The target is a type II toxin-antitoxin system VapC family toxin from an unclassified Brevundimonas.

Target sequence: MSFYFDASALLALLLNEPSAEYVERFMRRHDQTISVSTLCLAECSAAISGLVRMGRRSEAEVTTLLQRLDDWIDIFGDRVAILDTDVEDACGLVRRLDLKLRTPDAIHIAAARRLNARLITLDHPMAQAASLLNLDCINPADTAGEMKD

Starting antibody Fv, its heavy (H:) and light (L:) chains each numbered sequentially: VH: EVQLQESGPSLVKPSQTLSLTCSVTGDTFLSDFWSWIRKFPGNKLEYMGYIFLRGLRFYHPSLKSRISITRDTSKNQHYLQLSSVTTEDTATYYCANLSLSYWGEGTLVTVSA VL: DIVLTQSPATLSVTPGDSVSLSCRASQSVKNKLHWYQQKSHESPRLLIKYASTRESGIPSRFSGSGSGTDFTLSINSVETEDFGMYFCQQTHNRTFTFGGGTKLEIK

The predicted pose of the binder on its target:
Amino acid sequence: MSFYFDASALLALLLNEPSAEYVERFMRRHDQTISVSTLCLAECSAAISGLVRMGRRSEAEVTTLLQRLDDWIDIFGDRVAILDTDVEDACGLVRRLDLKLRTPDAIHIAAARRLNARLITLDHPMAQAASLLNLDCINPADTAGEMKD
Amino acid sequence: EVQLQESGPSLVKPSQTLSLTCSVTGDTFLSDFWSWIRKFPGNKLEYMGYIFLRGLRFYHPSLKSRISITRDTSKNQHYLQLSSVTTEDTATYYCANLSLSYWGEGTLVTVSA
Amino acid sequence: DIVLTQSPATLSVTPGDSVSLSCRASQSVKNKLHWYQQKSHESPRLLIKYASTRESGIPSRFSGSGSGTDFTLSINSVETEDFGMYFCQQTHNRTFTFGGGTKLEIK
């Protein structure tokens, strides 16, 4: 069984956010394959590119970050496609009012389910929806906190 | 073009700590991982471990109790420390990027009394 | 741990021969299998990445194939500069294991 990363997990590593340490520890403790969807690649690319438009990074810095994204996926990831059936399943998921899912989140959940992969996300709302669906899901920040208090 | 160069002692006594430096020059060192690999007599290669960005590290399980890989981004260097060496640690040590498309020239380290 | 078994251990050929080198993984590594050449007194050189993708600057006589557990490096019309060691390596898990190598030597 592989892991499936959403954009929040991957962006934390690539942007060196404080939460990166939780994802890093997760990767050290687990050596299974990591699925990265074309949706995840698109979301990460948009977030990194947007740093220029927000005035937070130079074009040179963003070019380096985009190369880092590509290198990370090539080395640690298995690139997986998003299928039309994932989007069709996501339509059903977003119609469930109890899940409170937005379209990208629902597509990630649908893809992880199709792949029989464990969903890895730092996004609490996505993790909560996955729990309601009985989808195997890990938020690395939550499991890390269990041992401290 | 990325260039890597290993430096450190060529002779280490048993029970001591082997310490090597990899100096990285060129355009793309921040966009990649840094690795240590060694080649034993008899032409066997062993991937020892890597370091990435914030300090995301992985060490080969057989070395985990003895190995440390660290870096100094201000000097564009990364370092290998291997403690409690024995004659079985005699090897040529290489630094490389993670995709192993750029390799240093290697440095032979002999562990001998 | 993933074990990579390379065969044959030694392959003696005449320049101009075409050869195939085998790498077998103890479990699936999907396409995360890479091939390296190491000539005497040189550092290893990446030849093929991800089973079949030739690295920039590598001659077209080198090609890779396979997926899962069985992989092949092919050299069409071996040249005198091709003699040396050939290693496969997996990056499917983070041990990044190398195979034991195949020595390609002149007959």

Every structure and every effect on binding here is a computer prediction, not a measurement.

We begin with H:F52P, H:G55Y and H:L56K in CDR-H2, and the design is predicted to bind more weakly. H:F52 rested against the target's R68 (target residues carry no prefix), a contact that proline lacks. H:L56 lay on E24 and M27, its backbone hydrogen-bonded to E24, whereas lysine only grazes M27. The tyrosine adds little, and the antibody repositions. Losing both hydrophobic side chains is a plausible cause. The start remains our working design.

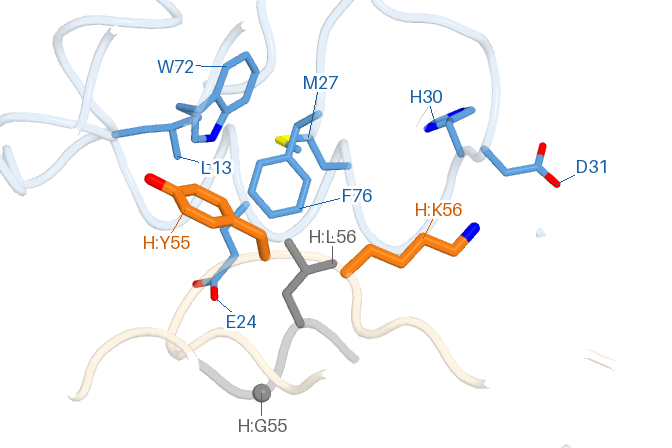
H:G55Y and H:L56K near E24, M27 and F76, with the old binder laid onto the new pose, old side chains gray, new ones orange and target residues blue. In every panel, a dashed line is a polar contact in that particular model; the text follows the consensus of the predictions, so the two can differ.

Round two pairs H:D32E with L:K30I, and predicted binding is essentially unchanged. The longer glutamate reaches R68, while isoleucine gives up the lysine's salt bridge to D78. As the antibody resettles, H:D27 pairs with R68, but H:Y50 leaves F76 and H:F52 leaves R68. Gains and losses may cancel, and we keep neither mutation.

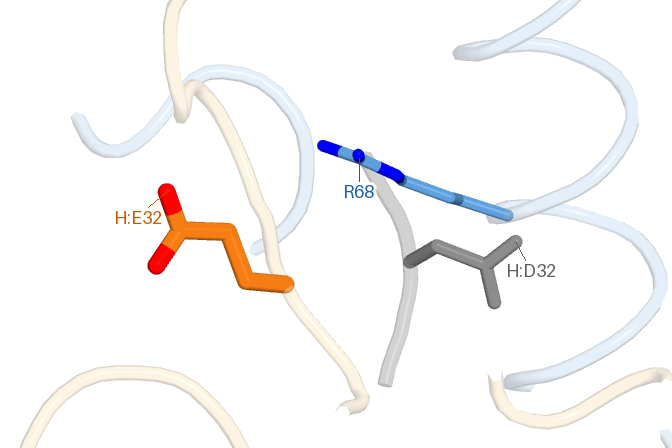
H:D32E beside R68, with the old binder laid onto the new pose.

With H:L53V and H:L98F, the antibody is predicted to bind more weakly. Valine loses the leucine's faint touch on L13 and R68. In CDR-H3, phenylalanine covers I75 and F76 just as leucine did. The contacts offer little explanation, though a larger hydrophobic group evidently finds no new partner.

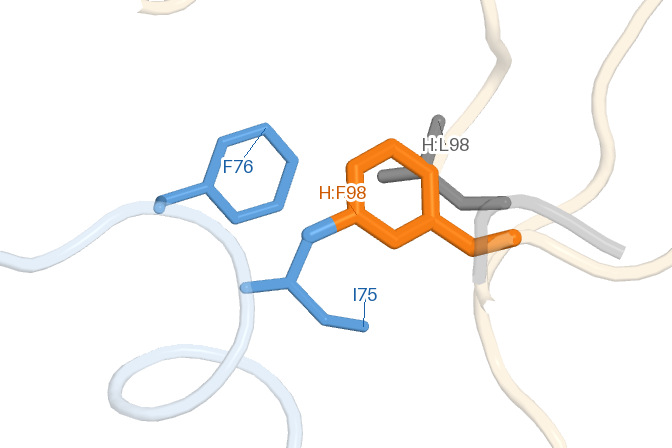
H:L98F with I75 and F76.

Next come H:R54G and L:R94I, giving a design predicted to bind more weakly. Glycine trades a glancing contact with N16 for a backbone hydrogen bond. In CDR-L3, isoleucine still lies against M27 and F76 and picks up D31, but it cannot donate the arginine's hydrogen bond to the backbone of H30. H:L56 also loses its bond to E24. These losses may outweigh the new contacts.

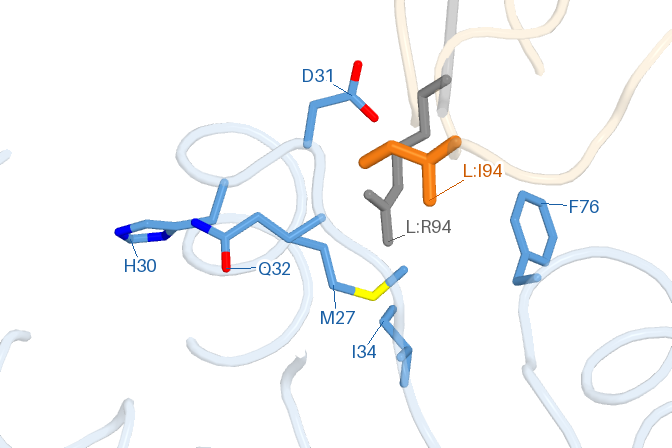
L:R94I among M27, H30, D31 and F76.

Round five tries H:F52W, H:L53F and H:S99N, with no real change in predicted binding. Tryptophan leaves R68 for L13 and W72, the new phenylalanine meets N16, and asparagine brushes D71 where serine brushed I75. Meanwhile, L:Y50 loses its hydrogen bond to the backbone of D74. Larger rings seem to be accommodated here, but we are still working from the start.

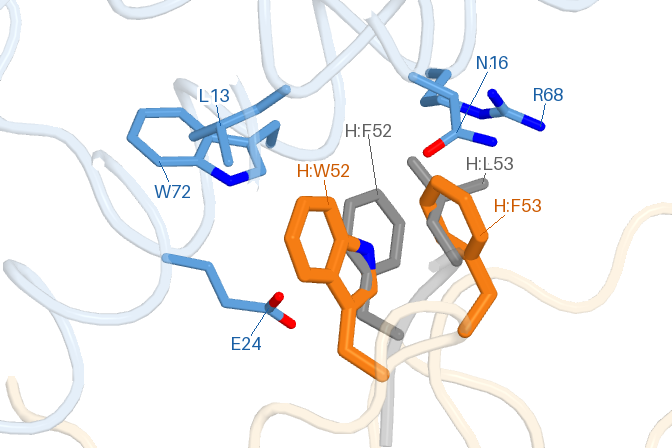
H:F52W and H:L53F near L13, N16, R68 and W72.

Now take H:R57T and L:K30R: this design is predicted to bind more tightly. In CDR-L1, arginine keeps the salt bridge to D78 and also lays its side chain against that residue. Threonine replaces an arginine that only skimmed E24 and R28, perhaps easing repulsion from R28. Nearby, H:F52 moves from R68 to M27 and F76, and H:L56 gains R28 while losing its bond to E24. We cannot divide the credit, and both mutations enter the working design.

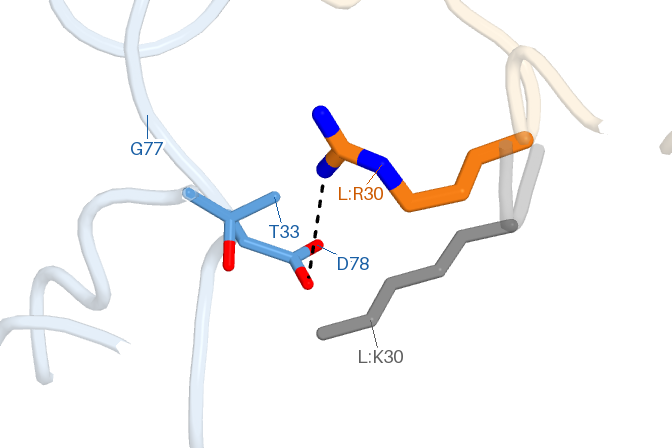
L:K30R with T33, G77 and D78.

Adding H:L53I and L:T91E gives a variant predicted to bind much more weakly. Isoleucine contacts N16 as leucine now does. Glutamate presses against I75, which threonine only grazed. Burying a carboxylate against a hydrophobic side chain costs it its water, so that is the likelier culprit, although the pair was not separated.

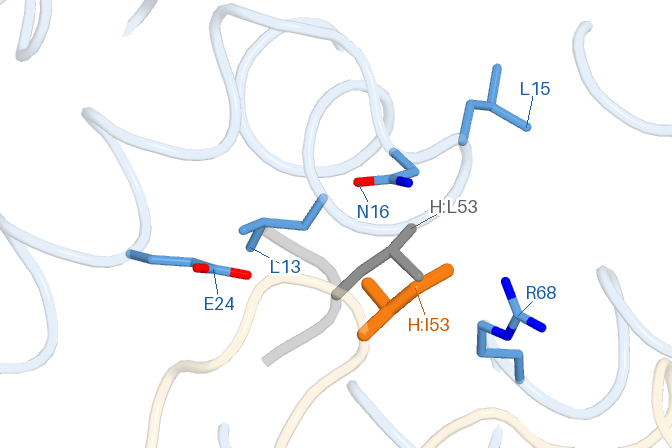
H:L53I near L13, N16, E24 and R68.

Round eight brings H:L30A, H:R54K and H:F58I, and the result is predicted to bind more tightly. H:R54 already stretched across N16, P18, A20, E21 and E24. Lysine keeps that footprint and adds hydrogen bonds to the N16 side chain and the backbones of N16 and E17, while its own backbone bonds to E24. Isoleucine at H:58 keeps R28 but releases M27, and neither residue at H:30 holds the target. The lysine's bonds are the most apparent explanation, and all three mutations carry forward.

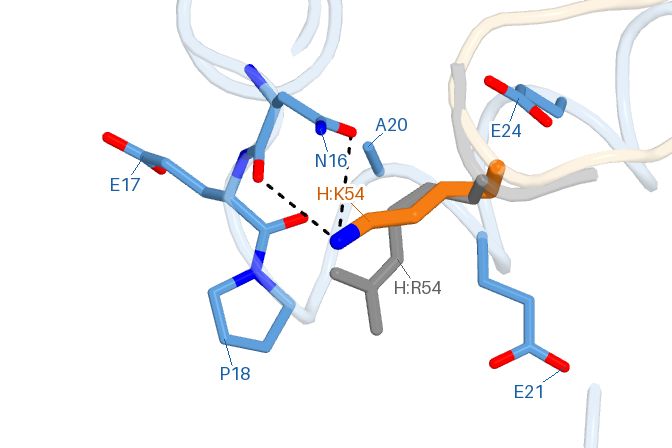
H:R54K with N16, E17, P18, A20, E21 and E24.

When we combine H:F52S, H:L56F and L:R94K, the antibody is predicted to bind far more weakly. Serine hydrogen-bonds to E24 but abandons the ring's broad contact with E24 and M27, and neighboring H:K54 loses its bonds to N16. H:F56 adds E21 to the leucine's partners, E24, R25 and R28. L:K94 retains the arginine's salt bridge to D31 but lets go of Q32 and F76. Both CDR-H2 and CDR-L3 appear to lose some grip.

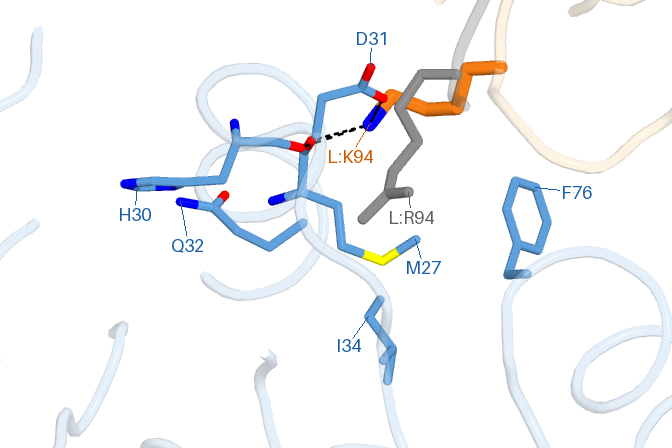
L:R94K among M27, H30, D31, Q32 and F76.

Round ten, H:F52N with H:L56F, is also predicted to bind far more weakly. Asparagine, like serine, bonds to E24 and leaves M27. H:F56 now reaches only E21 and E24, and both H:L53 and H:K54 lose contacts with N16. Since L:R94 is intact this time, the CDR-H2 changes suffice for a large loss. The ring at H:52 may support its whole loop.

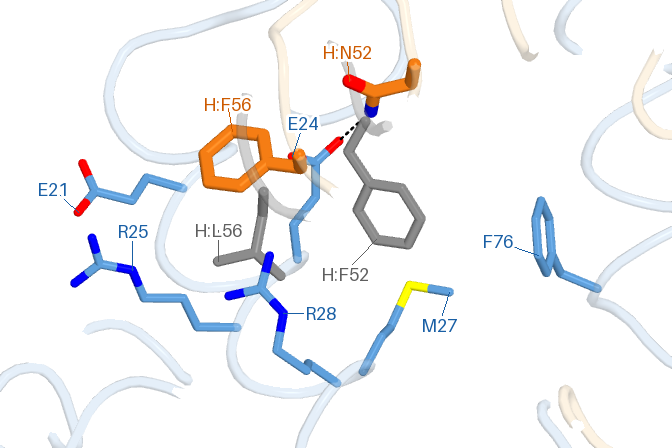
H:L56F and H:F52N near E21, E24, R25, M27 and R28.

The combination of H:L56F, L:N93F and L:R94K is predicted to bind more weakly. H:F56 again adds E21, and L:F93 sits against D31 as asparagine did. L:K94 keeps several backbone partners but loses the salt bridge to D31 and the hydrogen bond to M27. Arginine's branched tip can serve more acceptors at once, which may matter on this loop. The milder loss, with H:F52 present, also fits a role for that ring.

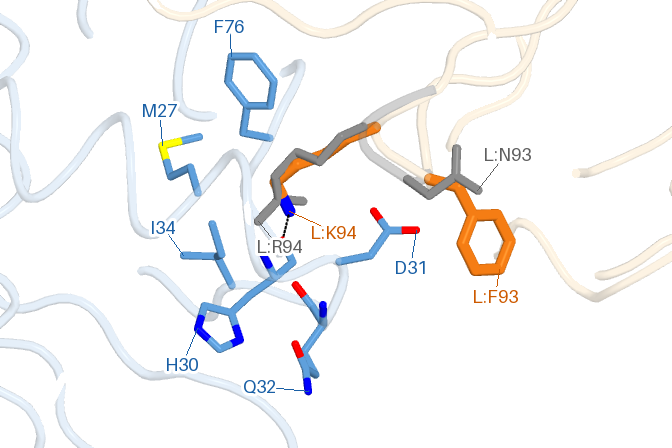
L:R94K and L:N93F near M27, H30, D31, Q32 and F76.

For H:S31V, H:L56F and H:S99A, predicted binding stays about level. Valine just reaches R68, phenylalanine once more spans E21, E24, R25 and R28, and alanine settles against D71, which serine hardly met. This suggests that H:L56F is tolerated and that its companions drove the earlier losses. The working design stays as it is.

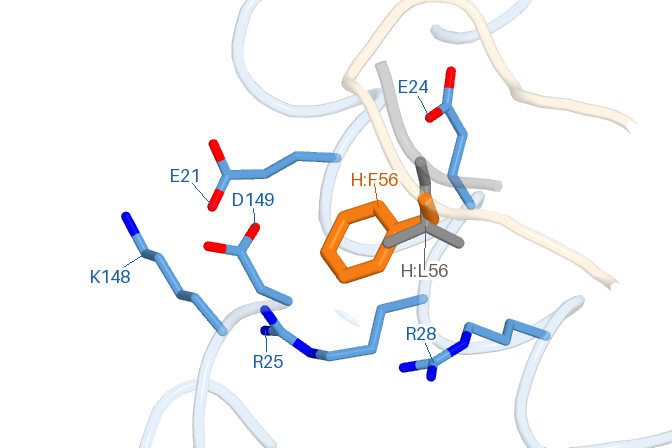
H:L56F with E21, E24, R25 and R28.

Round thirteen makes H:Y50A and H:L56Y, and the design is predicted to bind more weakly. Alanine cannot reach F76, where the tyrosine rested, although H:F52 picks up that contact. H:Y56 keeps E24 and R28 but drops R25. H:K54 loosens from N16, and H:T57 loses a backbone bond to R28. Either mutation could be unsettling the loop.

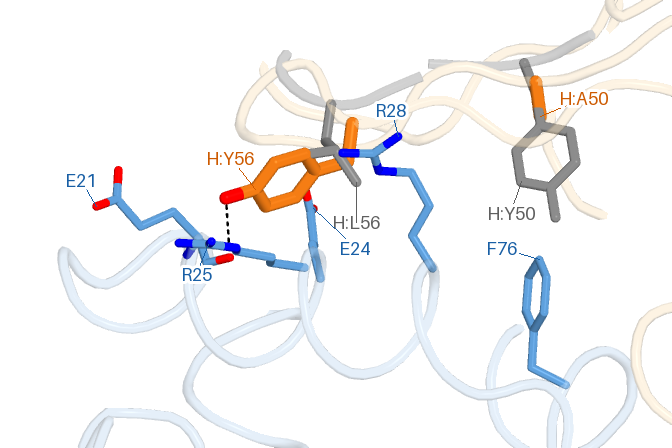
H:L56Y and H:Y50A near E24, R25, R28 and F76.

With H:L53E, H:G55W and H:S99Y, we get a design predicted to bind much more weakly. Glutamate loses the leucine's contact with N16 and its backbone bond to E24. Tryptophan spreads over L13, E24 and M27, and tyrosine hydrogen-bonds to D71, but the antibody shifts and H:F52 comes off E24 and M27. The bulky tryptophan probably displaces it, and an added negative charge near E24 may also hurt.

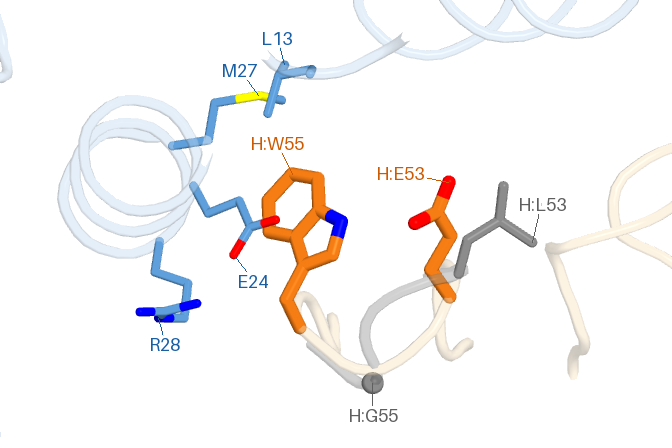
H:L53E and H:G55W near L13, E24, M27 and R28, with the old binder laid onto the new pose.

Then H:F29L and H:S99A give an antibody predicted to bind more tightly. In CDR-H1, phenylalanine met only T64, whereas the smaller, more flexible leucine nestles against E61, T64 and L65. Alanine again rests on D71. Because H:S99A also appeared in the neutral round twelve, the leucine may contribute more, but neither was tested alone. We keep both.

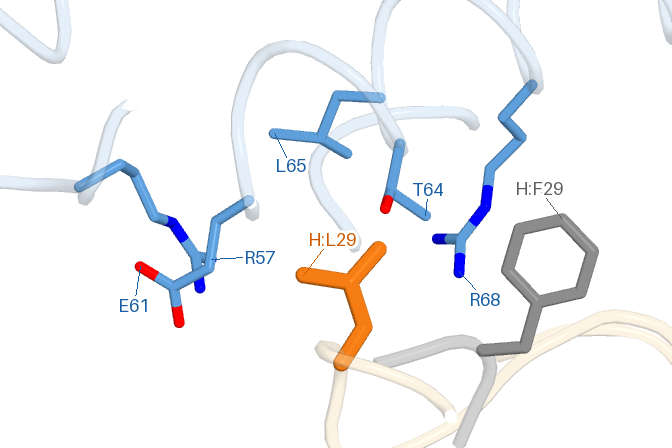
H:F29L with E61, T64, L65 and R68, with the old binder laid onto the new pose.

That working design is the best of the run. It carries H:F29L, H:L30A, H:R54K, H:R57T, H:F58I, H:S99A and L:K30R, and it is predicted to bind far more tightly than the start, with a confidently modelled interface.

Final sequence: VH: EVQLQESGPSLVKPSQTLSLTCSVTGDTLASDFWSWIRKFPGNKLEYMGYIFLKGLTIYHPSLKSRISITRDTSKNQHYLQLSSVTTEDTATYYCANLALSYWGEGTLVTVSA VL: DIVLTQSPATLSVTPGDSVSLSCRASQSVRNKLHWYQQKSHESPRLLIKYASTRESGIPSRFSGSGSGTDFTLSINSVETEDFGMYFCQQTHNRTFTFGGGTKLEIK

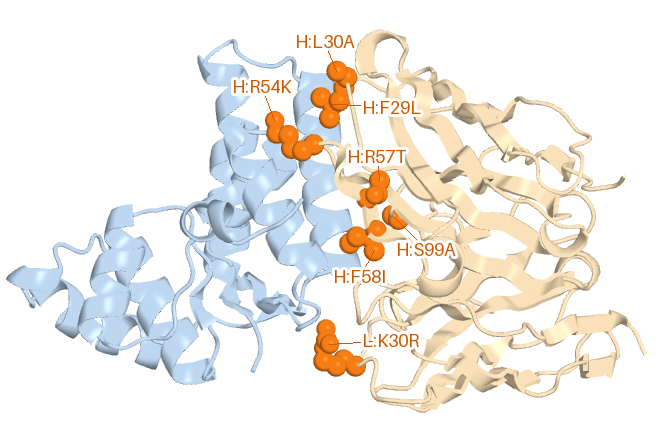
The whole final complex, with the target pale blue, the binder pale orange and side chains that differ from the start as orange spheres.

So what does this target want? The predictions favor hydrophobic cover over M27, I75 and F76, supplied by aromatics at H:50 and H:52, leucine at H:98 and phenylalanine at L:96. Around that patch, they favor positive side chains matched to their sites: lysine at H:54 for N16 and E17, arginine at L:94 for the backbone from M27 to Q32, and L:R30 and L:K32 for D78. Leucine suits H:29 against the helix bearing T64 and L65, and H:53 beside N16. H:56 takes leucine or phenylalanine along E24 to R28, and a small alanine fits at H:99.

The predictions argue against small polar residues at H:52, glutamate at H:53 or L:91, bulk at H:55, and replacing H:Y50 or L:R94, though each of these was tried alongside other mutations. Above all, they favor additions that leave the neighboring contacts in place.